# Interface edits in a minibinder against a DUF721 protein

The target was a DUF721 domain-containing protein from Edaphobacter.

Target sequence: MERMRDVVRMGLREGLKSFSPLDKIVMAWLAACGPILAGRGAVVGYDEGVVSVEVSEKAWLDEMRNMSSHLEMELGRIAGIKVTKLHFIVKR

Starting minibinder, 77 residues: QAEEAEKEVAEKIEEYRKVARKYARVMFKRIKKEDGPPNEKAEKKLFKILALMKLLVMLFVVEEFEEIFKKLEKELQ

Modelled complex:
């Protein structure tokens, strides 16, 4: 499992090389979160290592915050760009 | 017993395909907005997105099979 995940991570990073930083993060979000959690947030911005994520419901915000260190690391590894902080924005 | 496990896996695979399809649509819209009408550059990006989505769905499916196999091993104990 970990070896397969590393192969997928490398394949995504290589395939995303020609994409803009924001598009890299949008694609990486699905891989970092998995299919269930990824649908509960939307990447809306990237600036100097800070990824802005709009979260649909407050309940999902708590889970994402608990995972934020992991998500920051995974996004950076998959996207191949600097990720230092997730900024969560609650939608209404 | 085996038929029920196959149905459960098929349902999860379809759920993962729906999520991947949603992400592909988002990326297609972004490419269309940035690159304009269909052209060679936009087509190459679209094909790459489809390949990446396929790779992600395969990963999700493999992870689901691993969980199912672990459950079956426990039942045999």
């Amino acid at each position: 499992m970990e070896r397969m995940r590393d192969v997928v991570r490398m394949g995504l990073r290589e395939g995303l090389k020609s994409f803009s930083p924001l598009d890299k993060i949008v694609m990486a979000w699905l891989a970092a979160c998995g299919p269930i959690l990824a649908g509960r947030g939307a990447v809306v911005g990237y600036d100097e290592g800070v990824v802005s994520v709009e979260v649909s419901e407050k309940a999902w915000l708590d889970e994402m915050r608990n995972m934020s260190s992991h998500l920051e690391m995974e996004l950076g590894r998959i996207a191949g760009i600097k990720v230092t902080k997730l900024h969560f924005i609650v939608k209404r | 017993q085996a038929e029920e496990a196959e149905k459960e896996v098929a349902e999860k695979i379809e759920e993962y395909r729906k999520v991947a399809r949603k992400y592909a649509r988002v990326m297609f819209k972004r490419i269309k907005k940035e690159d304009g009408p269909p052209n060679e550059k936009a087509e190459k990006k679209l094909f790459k997105i489809l390949a990446l989505m396929k790779l992600l769905v395969m990963l999700f499916v493999v992870e689901e099979f691993e969980e199912i196999f672990k459950k079956l091993e426990k039942e045999l104990q």

The site was largely helical and nonpolar, including target Val8, Leu12, Phe19, Leu30 and Pro35, with charges at Arg5 and Asp23. Binder helix 1 lay along the stretch from target Phe19 to Ala38, while helix 2 extended to the target's N terminus. All structures and binding effects described here were computed and would need confirmation by experiment. Each design was made from, and compared with, the best so far, called the working design.

## The surface around target Phe19

The R30K+K48R+L52Y variant's predicted affinity for the target decreased. Binder Arg30 had formed a salt bridge with target Asp23, binder Lys48 had touched target Gly15 and Phe19, and binder Leu52 had nestled among target Leu12, Gly15, Leu16 and Met27. The variant could not be placed reliably. Tyrosine may have crowded that nonpolar patch, but no edit was isolated.

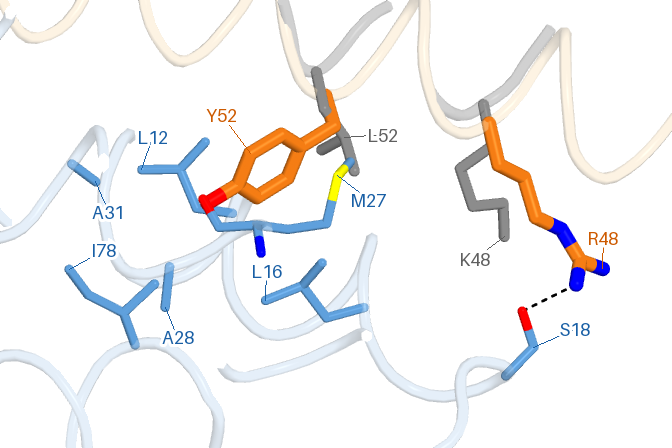
Binder L52Y and K48R (old side chains gray, new orange) beside target Leu12, Leu16, Ser18 and Met27 (blue). Each close-up shows one of several predicted models, with close polar atoms joined by dashes; the discussion ignores those that don't recur across predictions.

Predicted affinity after I49V improved greatly, and the edit was kept. Valine, one carbon smaller, rested on target Phe19 as isoleucine had. Elsewhere, binder Tyr23 gained a hydrogen bond to the target Gly41 backbone, and binder Val62 reached target Met4. The smaller side chain may have let both helices settle more favorably.

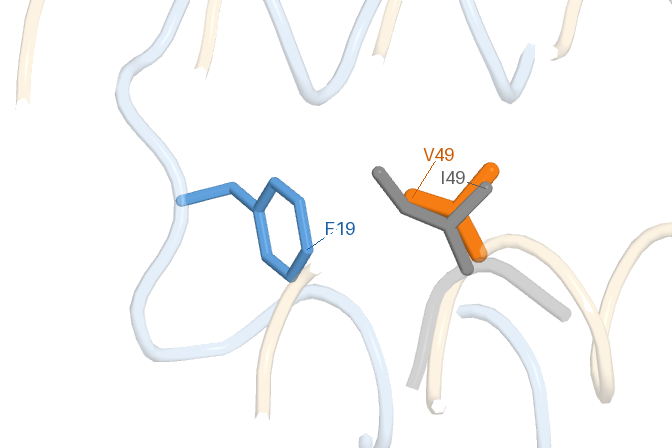
Binder I49V beside target Phe19.

In comparison to the working design, the binder carrying Y16N+K45R+F65E showed a gain in predicted affinity, and all three edits were carried forward. Binder residue 16 still touched target Pro35, binder residue 45 still touched target Phe19, and binder residue 65 had no consistent partner. Binder Val19 picked up target Pro35 and Ala38, while binder Phe60 lost target Gly34. No single edit could be credited.

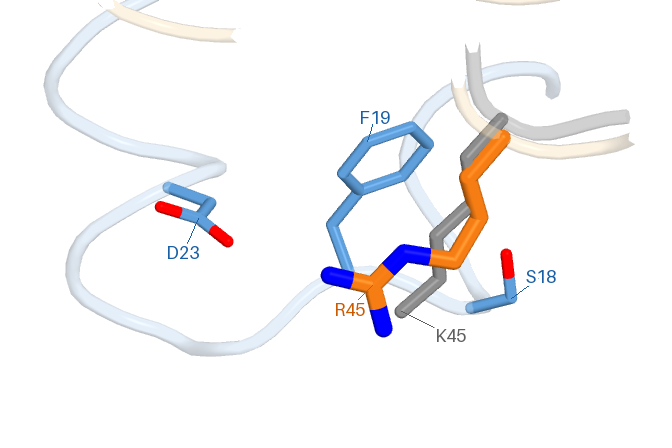
Binder K45R beside target Ser18, Phe19 and Asp23.

The R45M+L59E variant's computed affinity decreased sharply. Binder Arg45 had lain against target Phe19, and binder Leu59 against target Met4, Arg5 and Val8; afterwards, no dependable complex emerged. Removing a positive charge, or putting a carboxylate against mostly nonpolar neighbors, could each have been costly.

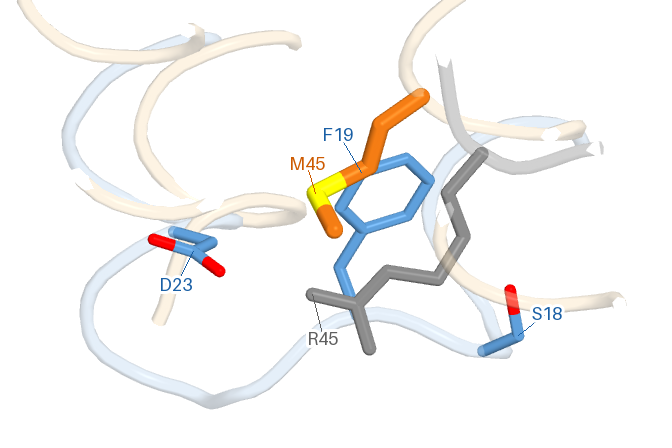
Binder R45M, overlaid on the earlier pose, beside target Phe19 and Asp23.

## The nonpolar center

Modelled affinity after Y23I was greatly reduced. Binder Tyr23 had contacted target Val26, Trp29, Leu30 and Ala38 and hydrogen bonded to the backbone of target Ala38 and Gly41. The variant's placement was uncertain. Isoleucine lacks both the ring's reach and the hydroxyl, which probably explained the loss.

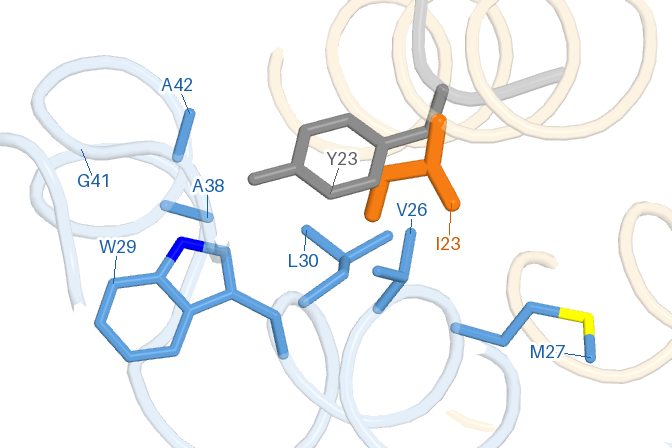
Binder Y23I beside target Val26, Trp29, Leu30, Ala38 and Gly41.

Relative to the working design, the binder carrying L52Y+E63L showed a large loss of predicted affinity. Binder Leu52 had occupied the patch around target Leu12 and Gly15, while binder Glu63 had touched target Met1 and paired with target Arg5. The new contacts were unresolved. Crowding by tyrosine would fit both designs containing L52Y, although this one also removed a salt bridge.

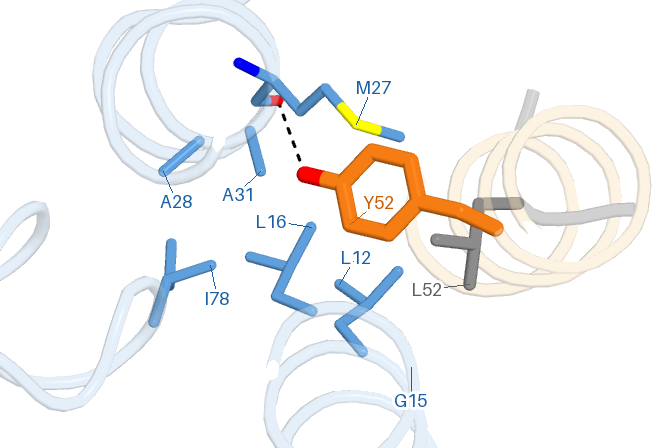
Binder L52Y beside target Leu12, Gly15, Leu16 and Met27.

## The Phe19 loop and the target's N terminus

The R45M variant's predicted affinity decreased steeply. Binder Arg45 had leaned on target Phe19, and no clear binding mode remained with methionine. This edit was therefore damaging even without L59E. Since lysine and arginine had both been accommodated, a positive charge near target Asp23 may have mattered.

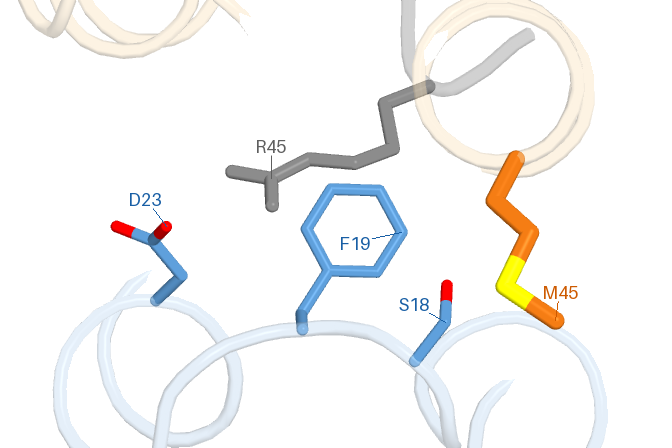
Binder R45M, overlaid on the earlier pose, beside target Ser18, Phe19 and Asp23.

Computed affinity after R45M+K48T was much reduced. Both original binder side chains had contacted target Phe19, with binder Lys48 also covering target Gly15, and the variant had no trustworthy placement. Threonine may have been too short, but R45M alone could account for a large loss.

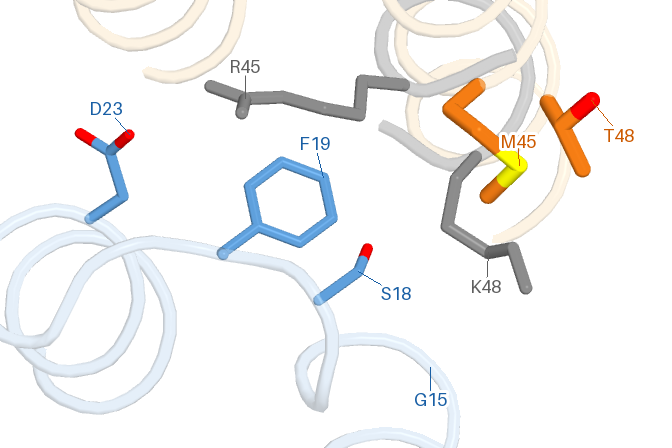
Binder R45M+K48T, overlaid on the earlier pose, beside target Gly15, Phe19 and Asp23.

Compared with the working design, the binder carrying V62S showed a large loss of modelled affinity. Binder Val62 had met target Met1 and Met4, whereas serine's contacts could not be established. A polar hydroxyl was probably a poor match for those nonpolar methionines.

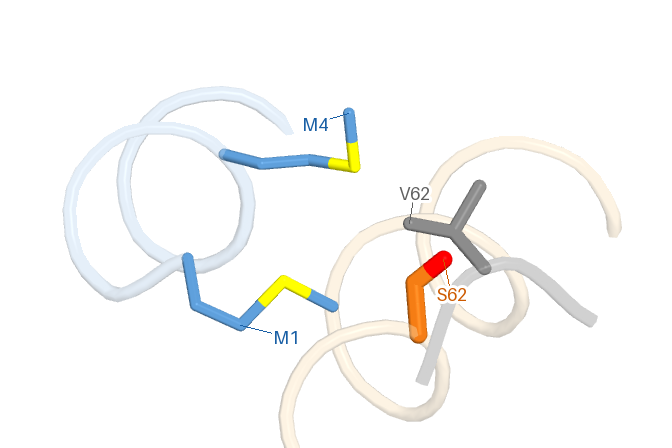
Binder V62S, overlaid on the earlier pose, beside target Met1 and Met4.

The E34R+L59V+F60M variant's expected affinity fell sharply. Binder Glu34 had sat near the similarly charged target Asp23, binder Leu59 against target Met4, Arg5 and Val8, and binder Phe60 against target Leu30 and Pro35. No reliable arrangement remained. Any relief of charge repulsion may have been outweighed by poorer packing, but the effects were inseparable.

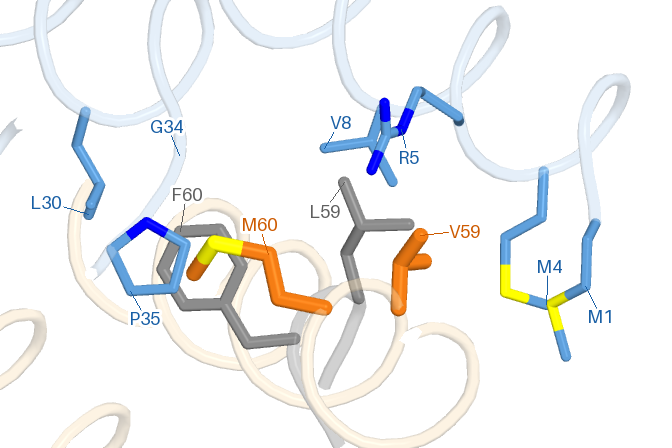
Binder L59V and F60M beside target Met4, Arg5, Val8, Leu30 and Pro35.

Predicted affinity after R45L was greatly reduced. Leucine replaced the binder arginine resting on target Phe19 and left the complex poorly defined. Together with R45M, this suggested that nonpolar character was insufficient here and that a long, positively charged side chain was preferred.

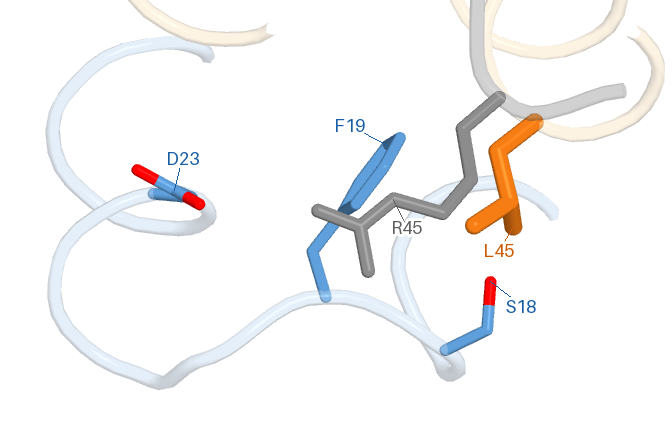
Binder R45L beside target Ser18, Phe19 and Asp23.

## The flanks at target Pro35, Val8 and Asp23

Against the working design, the binder carrying K22I+F60I showed a large loss of computed affinity. Binder Lys22 had only grazed target Gly39, whereas binder Phe60 had covered target Leu30 and Pro35. The variant's orientation was uncertain. Losing the aromatic ring seemed the likelier cause, though it was not isolated.

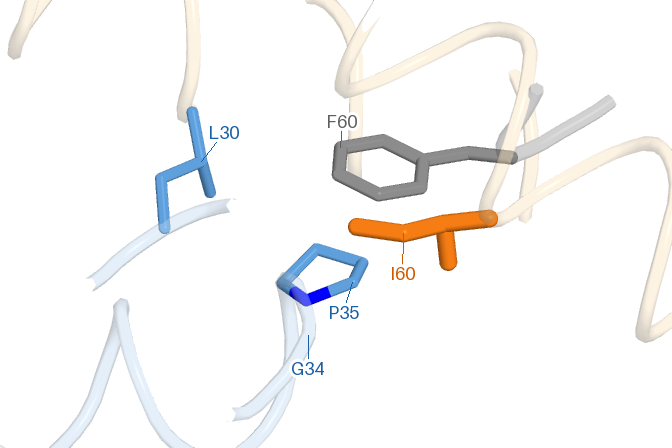
Binder F60I, overlaid on the earlier pose, beside target Leu30, Gly34 and Pro35.

The K22L+I31A+L55G variant's predicted affinity decreased greatly. Binder Lys22 and Ile31 had merely brushed target Gly39 and Phe19, respectively, while binder Leu55 had rested on target Val8. No convincing complex resulted. Glycine removes side-chain packing and tends to destabilize helices, making it a plausible but unproven cause.

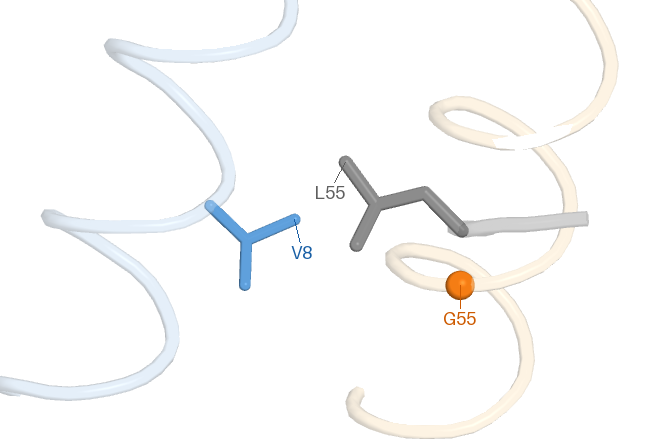
Binder L55G beside target Val8.

Modelled affinity after R30E was sharply reduced. Binder Arg30 had contacted target Leu22 and Asp23, forming a salt bridge with the latter. Although glutamate could not be located with confidence, reversing the charge probably turned that attraction into repulsion.

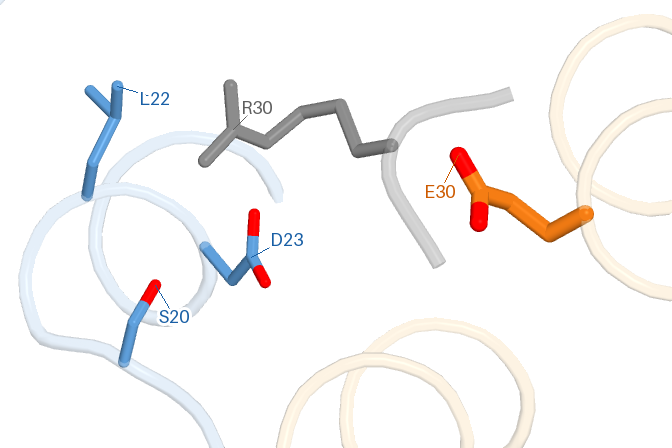
Binder R30E, overlaid on the earlier pose, beside target Ser20, Leu22 and Asp23.

In comparison to the working design, the binder carrying N16H+I31Q showed a large loss of predicted affinity. Binder Asn16 had touched target Pro35, and binder Ile31 had scarcely reached target Phe19. The variant's geometry was unresolved, and these contacts did not explain the result, especially as binder position 16 had earlier accommodated tyrosine.

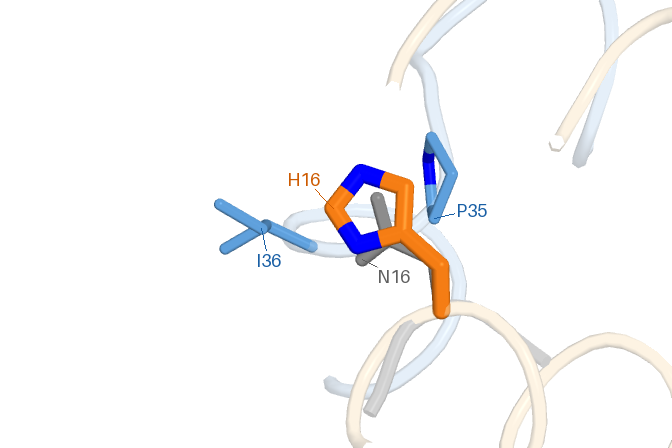
Binder N16H beside target Pro35 and Ile36.

## The contact face of binder helix 2

The F60L variant's computed affinity dropped steeply. Binder Phe60 had spanned target Leu30 and Pro35, and leucine gave no dependable placement. This isolated edit suggested a need for the broad aromatic ring, consistent with the designs containing methionine or isoleucine here.

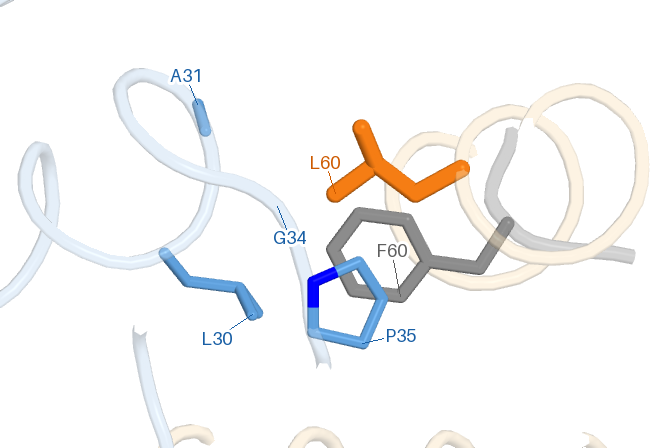
Binder F60L beside target Leu30, Ala31, Gly34 and Pro35.

Expected affinity after A20L+E34D+L52F was greatly reduced. Binder Ala20 had lightly touched target Leu30, binder Glu34 had neighbored target Asp23, and binder Leu52 had filled the patch around target Gly15. The new interface was undefined. Aspartate preserved the negative charge, while either enlarged side chain could have caused crowding; the cause remained open.

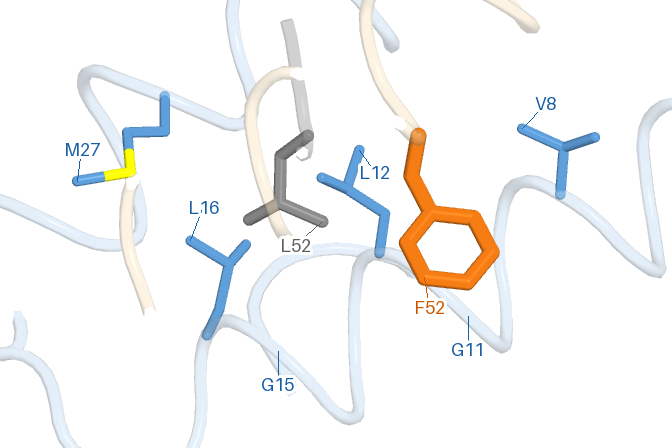
Binder L52F beside target Leu12, Gly15, Leu16 and Met27.

Relative to the working design, the binder carrying K12R+V62A showed a gain in predicted affinity, and both edits were kept. Binder residue 12 made no lasting target contact before or after, and binder Ala62 retained valine's contacts with target Met1 and Met4. Binder Arg30 lost its packing against target Asp23 but kept the salt bridge. These contacts did not explain the gain, although tolerance of alanine suggested that serine's drawback had been polarity rather than size.

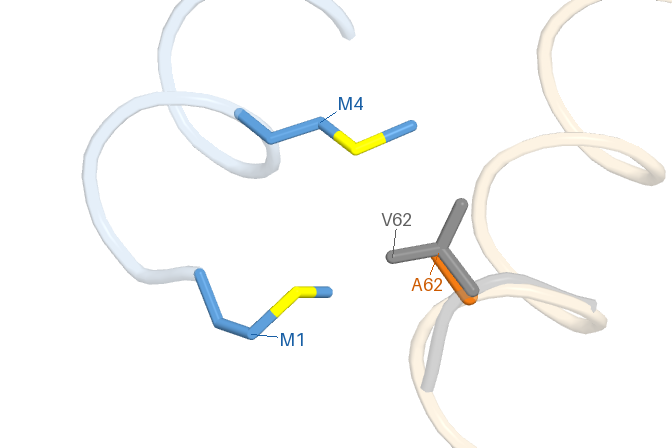
Binder V62A beside target Met1 and Met4.

## The whole interface

The best design carried K12R+Y16N+K45R+I49V+V62A+F65E. Its interface was modelled with confidence, and its predicted affinity was far better than that of the starting design.

Final sequence: QAEEAEKEVAERIEENRKVARKYARVMFKRIKKEDGPPNEKAEKRLFKVLALMKLLVMLFVAEEEEEIFKKLEKELQ

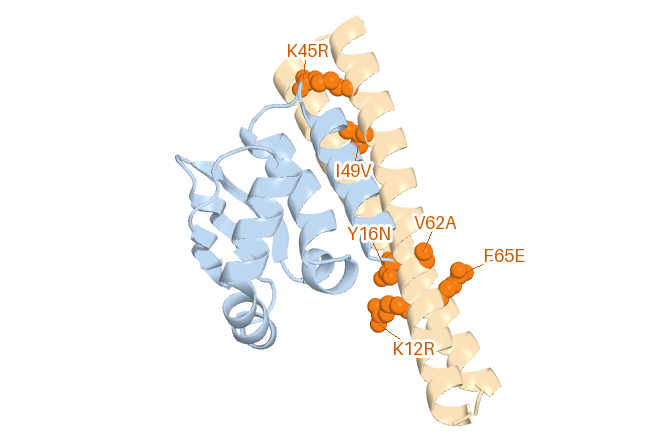
The final complex, with the target pale blue, the binder pale orange and side chains differing from the start as orange spheres.

The predictions favored a closely fitted nonpolar face, with binder Met27, Leu52, Met53, Leu55, Leu56 and Leu59 covering the target helices. Valine was preferred to isoleucine at binder position 49, against target Phe19. Binder position 23 favored tyrosine, which combined packing with backbone hydrogen bonds, position 60 favored phenylalanine, and position 62 suited a small nonpolar side chain.

Complementary charges bordered that face. In the final model, binder Arg30 and Arg45 both formed salt bridges with target Asp23, and binder Glu63 paired with target Arg5. Single edits to the binder argued against an acid at position 30, nonpolar residues at 45, aliphatic replacements at 23 or 60, and serine at 62. Combined edits argued, less certainly, against aromatic bulk at binder position 52, glycine at 55, and a shorter or acidic side chain at 59.